Designing a minibinder for a CBS domain-containing protein

The binder covers a largely helical surface of a CBS domain-containing protein from Chloroflexota, where two target helices and neighbouring loops present a mix of nonpolar and polar side chains. It is a 75-residue minibinder that meets this surface with its first and third helices. All structures and outcomes here are computed predictions, not laboratory measurements.

Target sequence: MLRRDAMLTTNDLMTIDPETVTQDVSLREVVTAMNRANIRQILVVEGKKLVGIVTDRDVRLAVNSPLTAEEPLERLELLNEFTAKDCMTPNPRSVTPETPIHKVAELLSMYKFGALPVVKDDELVGIITVTDLLNQMALIPEPEK

Starting binder: SAYPLFPFKIYVDLFDVLVHQAPPGEFDDYERRIREKQDEFRRALGSSDAKKVRILKEITSLAMEMKNEVERANQ

Each round compares one binder substitution with the parent, meaning the best design so far.

1. Q: What does asparagine in place of Lys57, in helix 3, do? A: It is predicted to be neutral. Lysine lies against target Met137 and Ala138 and hydrogen-bonds to the Ile140 backbone, whereas the shorter asparagine only grazes Met137. Those contacts seem dispensable in this pose, and the parent stays.

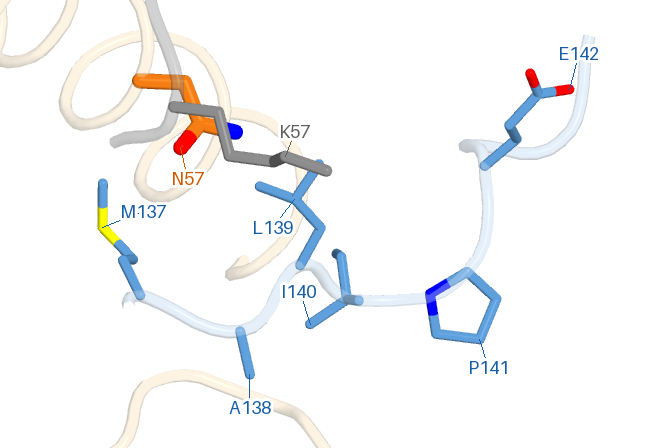
Asparagine (orange) in place of Lys57 (gray), with target residues Met137 to Glu142 in blue. Only one of the repeated predictions is pictured each time, with dashes for its possible hydrogen bonds; only those that persist from model to model count as bonds in the text.

2. Q: How does tryptophan fare in place of Leu14, in helix 1? A: The substitution is predicted to be deleterious and is dropped. Leucine nestles among target Leu108, Val130, Leu133 and Leu134, but the tryptophan variant cannot be placed reliably. Its large ring probably does not fit this nonpolar patch.

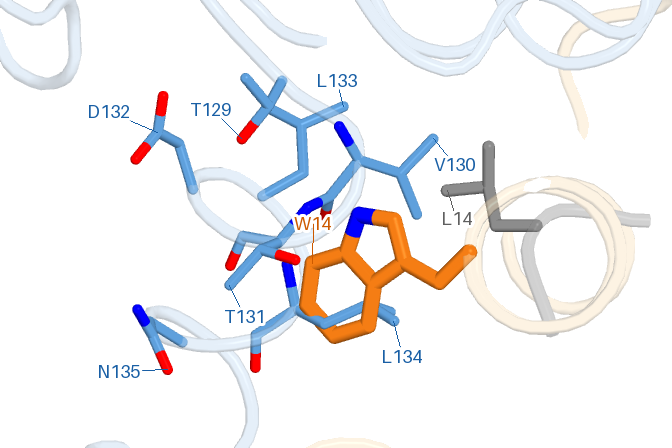
Tryptophan in place of Leu14, laid onto the earlier pose near target Val130, Leu133 and Leu134.

3. Q: What follows from threonine in place of Glu71, in helix 3? A: The predicted effect is neutral, so the parent stands. Both side chains touch and hydrogen-bond to target Asn38, suggesting that a hydroxyl can stand in for the carboxylate.

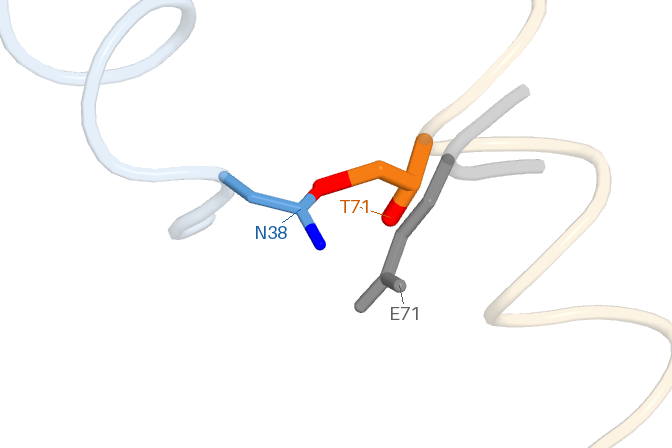
Threonine in place of Glu71, beside target Asn38.

4. Q: What about leucine in place of Pro4, early in helix 1? A: This is predicted to be strongly beneficial, and the variant becomes the parent. Proline only brushes target Met137, and leucine has no steady partner, but the pose shifts. Binder Tyr3, Pro7 and Ile10 gain contacts with target Arg4, Met137 and Ile101 respectively, while binder Leu5 and Phe6 lose some packing. The benefit looks indirect, perhaps because removing proline frees the backbone to settle differently.

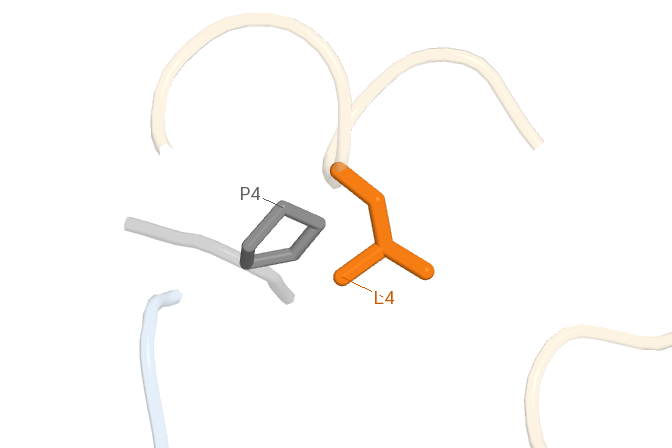
Leucine in place of Pro4, with the old binder laid onto the new pose and no target residue near enough to draw.

5. Q: How does glutamate in place of Lys57 compare? A: It is predicted to be deleterious, so lysine stays. The hydrogen bond to the backbone of target Ile140 gives way to a glancing touch. Glutamate's side chain cannot donate such a bond, and nearby target Glu142 may repel it.

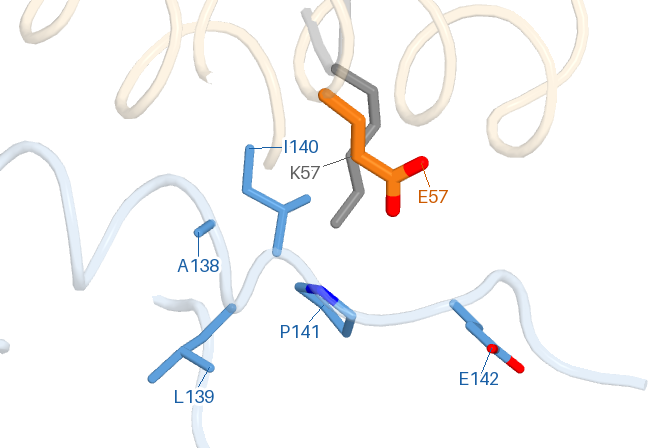
Glutamate in place of Lys57, near target Ile140 and Glu142.

6. Q: And tryptophan in place of Lys57? A: This too is predicted to be deleterious and is set aside. Tryptophan keeps the bond to target Ile140 and adds packing against Glu142 and Pro143, but the pose moves and the contacts gained in round 4 disappear. That rearrangement, or the lost charge, may outweigh the new packing.

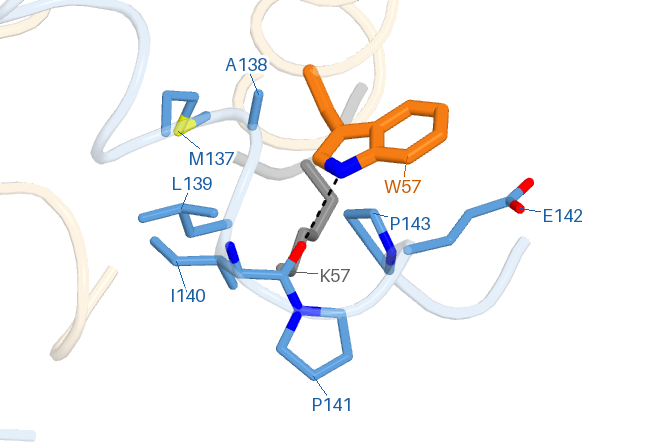
Tryptophan in place of Lys57, with target Ile140, Glu142 and Pro143.

7. Q: What happens with leucine in place of Val17, in helix 1? A: A deleterious effect is predicted, and valine is retained. Both meet target Leu108 and Val130, but leucine trades target Ser109 for Lys112 and Phe113. Elsewhere, binder Pro7 parts from target Met137 and binder Leu56 from target Ile140, hinting that the extra bulk disturbs the wider fit.

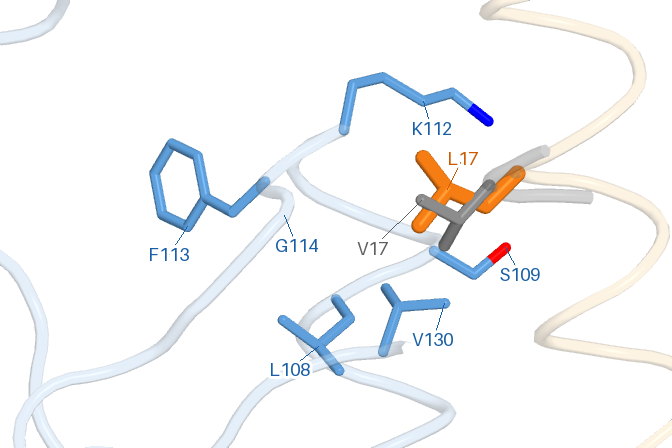
Leucine in place of Val17, among target Leu108, Ser109, Lys112, Phe113 and Val130.

8. Q: What comes of methionine in place of Lys57? A: It is predicted to be deleterious and is not kept. Methionine rests against target Glu142 but gives up the Ile140 backbone bond. Every replacement for this lysine in the present parent removes a positive charge, which may matter more since the pose shifted in round 4.

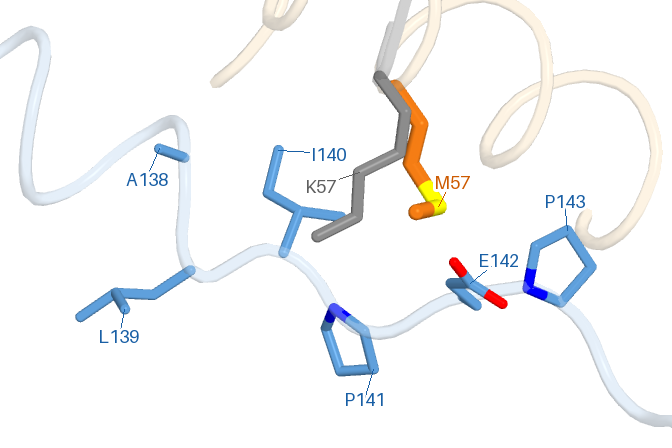
Methionine in place of Lys57, near target Ile140 and Glu142.

9. Q: How does glutamate do in place of Tyr3, in helix 1? A: The prediction is neutral, leaving the parent unchanged. Either residue lies against target Arg4, and the opposite charge brings no evident reward. New packing by binder Phe6 may offset losses at binder Pro7, Tyr11 and Leu14.

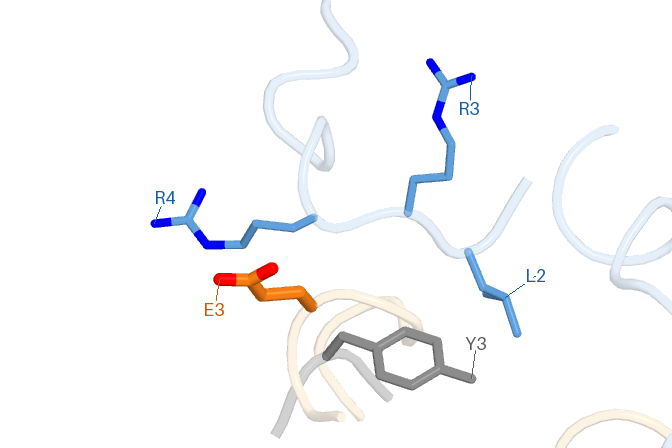
Glutamate in place of Tyr3, beside target Leu2, Arg3 and Arg4.

10. Q: What is the effect of glutamine in place of Phe6, in helix 1? A: It is predicted to be beneficial and is carried forward. Phenylalanine has no consistent partner in the parent, whereas glutamine touches and hydrogen-bonds to target His102. This polar pairing plausibly explains the gain, which comes even though binder Lys57 loses its bond to target Ile140.

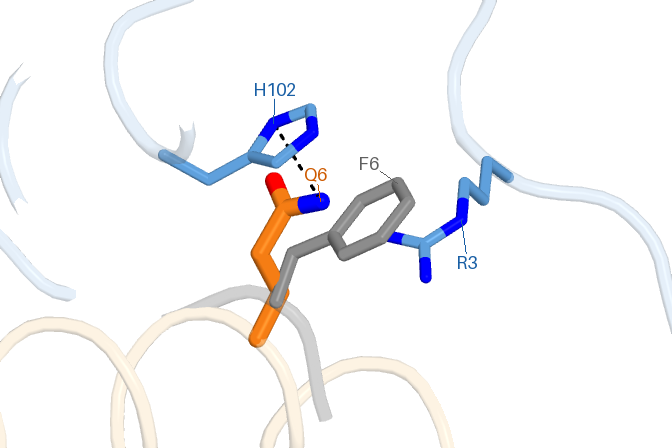
Glutamine in place of Phe6, with target Arg3 and His102.

11. Q: What does arginine in place of Leu56, in helix 3, do? A: The change is predicted to be strongly deleterious and is discarded. Leucine sits against target Ile140, while with arginine no dependable pose emerges. A long, charged side chain probably suits this nonpolar contact poorly.

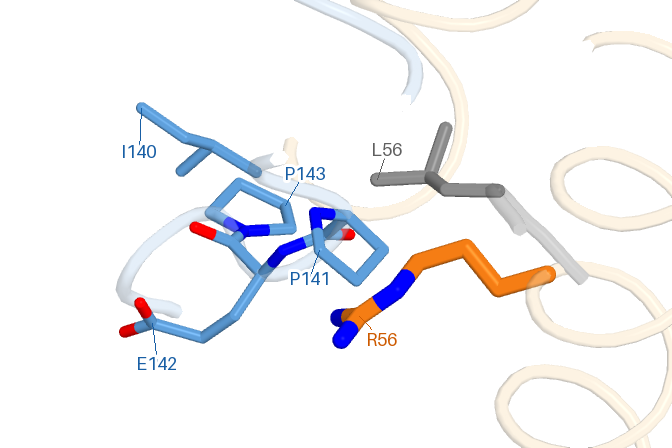
Arginine in place of Leu56, with target residues Ile140 to Pro143.

12. Q: What about asparagine in place of Leu14? A: A strongly deleterious effect is predicted, so leucine remains. The parent's packing against target Val130, Leu133 and Leu134 gives way to an uncertain pose. Burying a polar amide is probably costly, and together with round 2 this suggests the site needs both moderate size and nonpolar character.

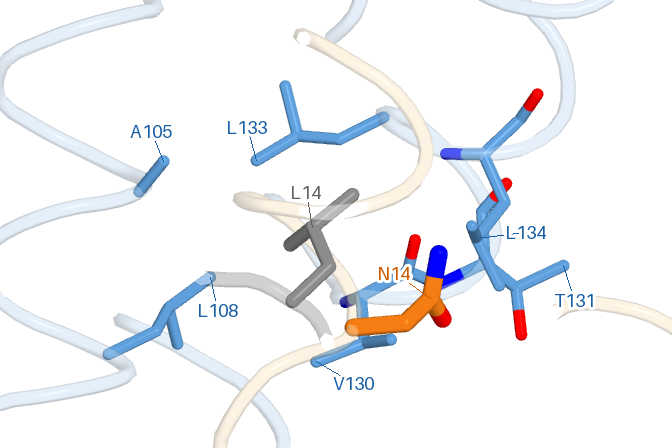
Asparagine in place of Leu14, laid onto the earlier pose near target Val130, Leu133 and Leu134.

13. Q: How does tyrosine fare in place of Ala50, in helix 3? A: It is predicted to be neutral and is not adopted. Like alanine, the much larger ring only skims target Pro143, as might be expected at the rim of an interface.

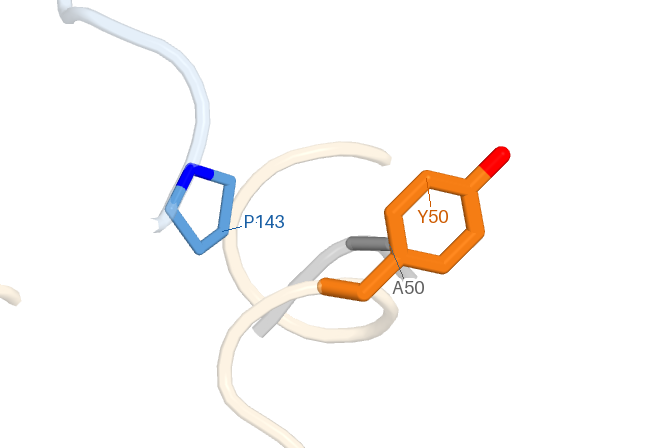
Tyrosine in place of Ala50, near target Pro143.

14. Q: What follows from asparagine in place of Tyr3? A: The predicted outcome is neutral, and tyrosine stays. A faint contact with target Pro143 vanishes, and asparagine finds no lasting partner. As in round 9, this position seems to contribute little.

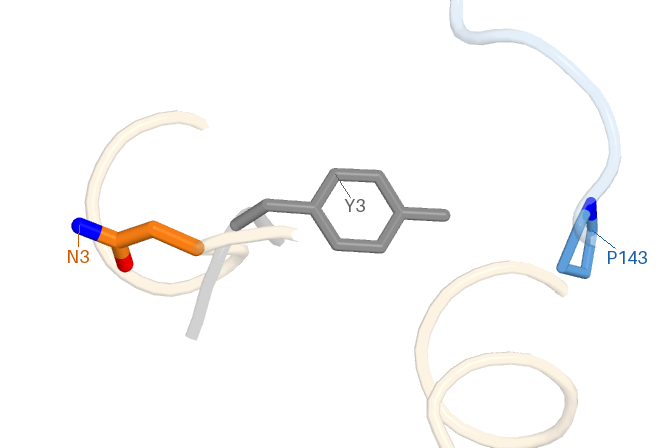
Asparagine in place of Tyr3, with target Pro143.

15. Q: And asparagine in place of Asp13, in helix 1? A: This is also predicted to be neutral, so the parent holds. Asparagine preserves the contacts with target Ala105 and Ser109 and adds one with Glu106. The negative charge appears unnecessary.

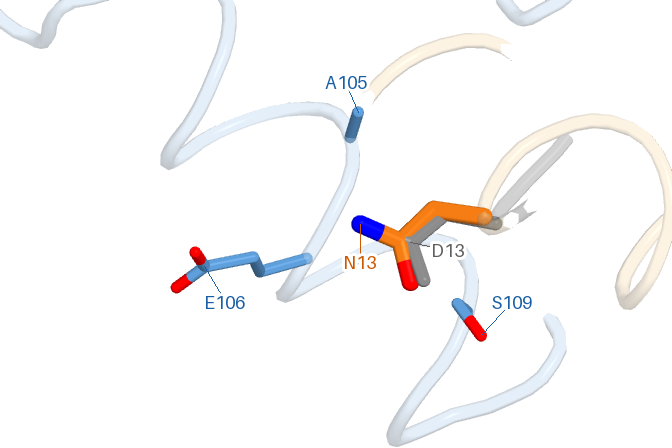
Asparagine in place of Asp13, beside target Ala105, Glu106 and Ser109.

16. Q: What happens with leucine in place of Tyr11, in helix 1? A: The substitution is predicted to be strongly beneficial and gives a new parent. Tyrosine contacts target Met137 and Ile140 and hydrogen-bonds to the Met137 backbone, while leucine keeps only the Met137 packing. In helix 3, however, binder Lys57 regains its bond to target Ile140, and binder Thr60 and Ala63 reach target Met137 and Leu134 respectively. The smaller side chain may let that helix sit more snugly.

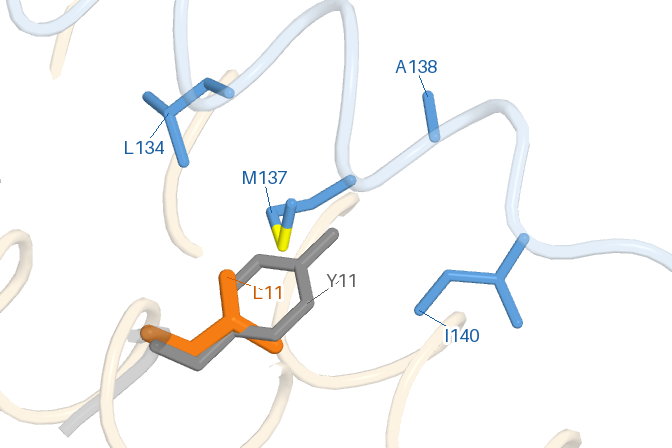
Leucine in place of Tyr11, among target Leu134, Met137, Ala138 and Ile140.

17. Q: How does arginine in place of Gln21, in helix 1, compare? A: It is predicted to be neutral, and glutamine is retained. Each makes only marginal contact with target Gly114, so the added charge apparently finds no partner.

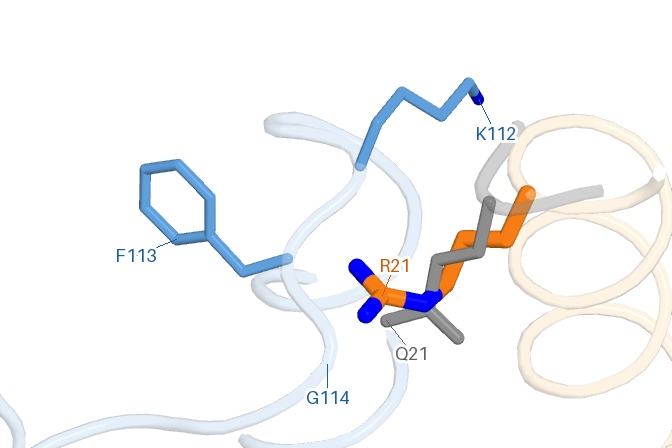
Arginine in place of Gln21, near target Lys112, Phe113 and Gly114.

18. Q: What comes of valine in place of Asp13? A: Valine is predicted to be deleterious and is dropped. It holds on to target Ala105 but loses Ser109, and binder Pro7 loses target Leu2. Since asparagine is tolerated, the site may prefer a polar group beside the serine.

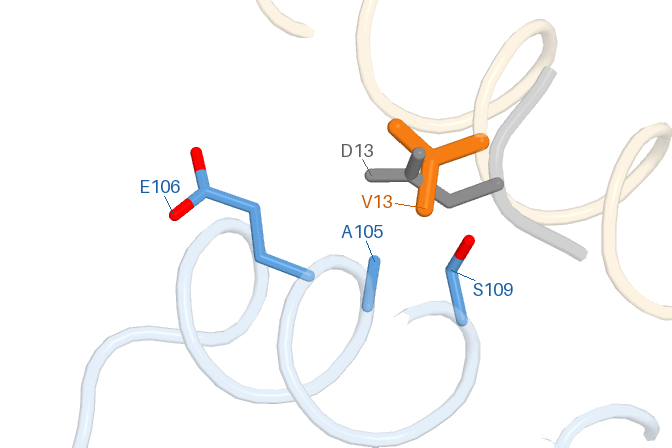
Valine in place of Asp13, beside target Ala105, Glu106 and Ser109.

19. Q: What does threonine in place of Glu71 do in the current parent? A: As in round 3, the predicted effect is neutral and the parent stands. Glutamate now only grazes target Arg40 and Thr131, and threonine grazes Arg40 alone, so little seems to be at stake.

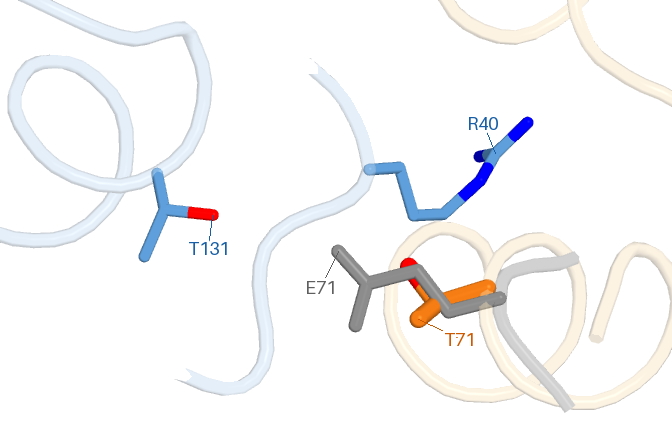
Threonine in place of Glu71, near target Arg40 and Thr131.

The best design overall is the variant from round 16, with leucine in place of Pro4, glutamine in place of Phe6 and leucine in place of Tyr11. It ranks far above the start in the predictions, and its interface is modelled with confidence.

Final binder: SAYLLQPFKILVDLFDVLVHQAPPGEFDDYERRIREKQDEFRRALGSSDAKKVRILKEITSLAMEMKNEVERANQ

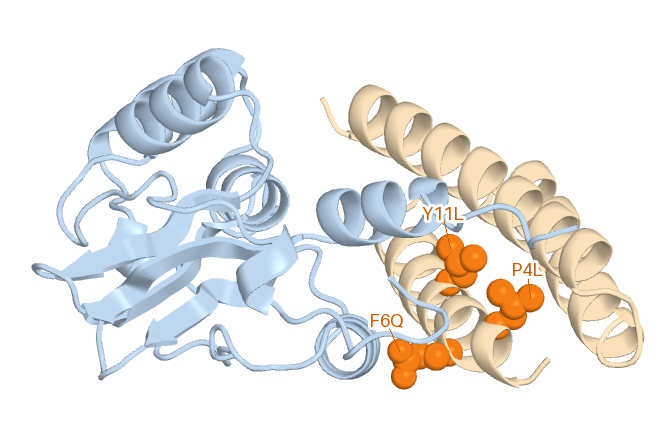
The final complex, with the target pale blue, the binder pale orange and the side chains that differ from the start as orange spheres.

The predictions favor a nonpolar core of modestly sized side chains. On binder helix 1, Leu14 meets target Val130, Leu133 and Leu134, and binder Val17 meets target Leu108, Ser109 and Val130. Binder Leu11 and the untested Ile10 cover target Met137. On helix 3, binder Leu56 lies against target Ile140. Leucine is also preferred to proline at binder position 4, apparently for its effect on the pose.

Around that core, they favor polar side chains with nearby partners: glutamine at binder position 6 for target His102, aspartate or asparagine at 13 for target Ser109, and lysine at 57, which in the final model bonds to the target's Ile140 backbone and forms a salt bridge with its Glu142. Binder positions 3, 21, 50 and 71 are indifferent to the substitutions tried. The predictions argue against extra bulk at binder positions 11, 14 and 17, valine at 13 and replacing lysine at 57, and above all against a polar residue at 14 or a charged one at 56.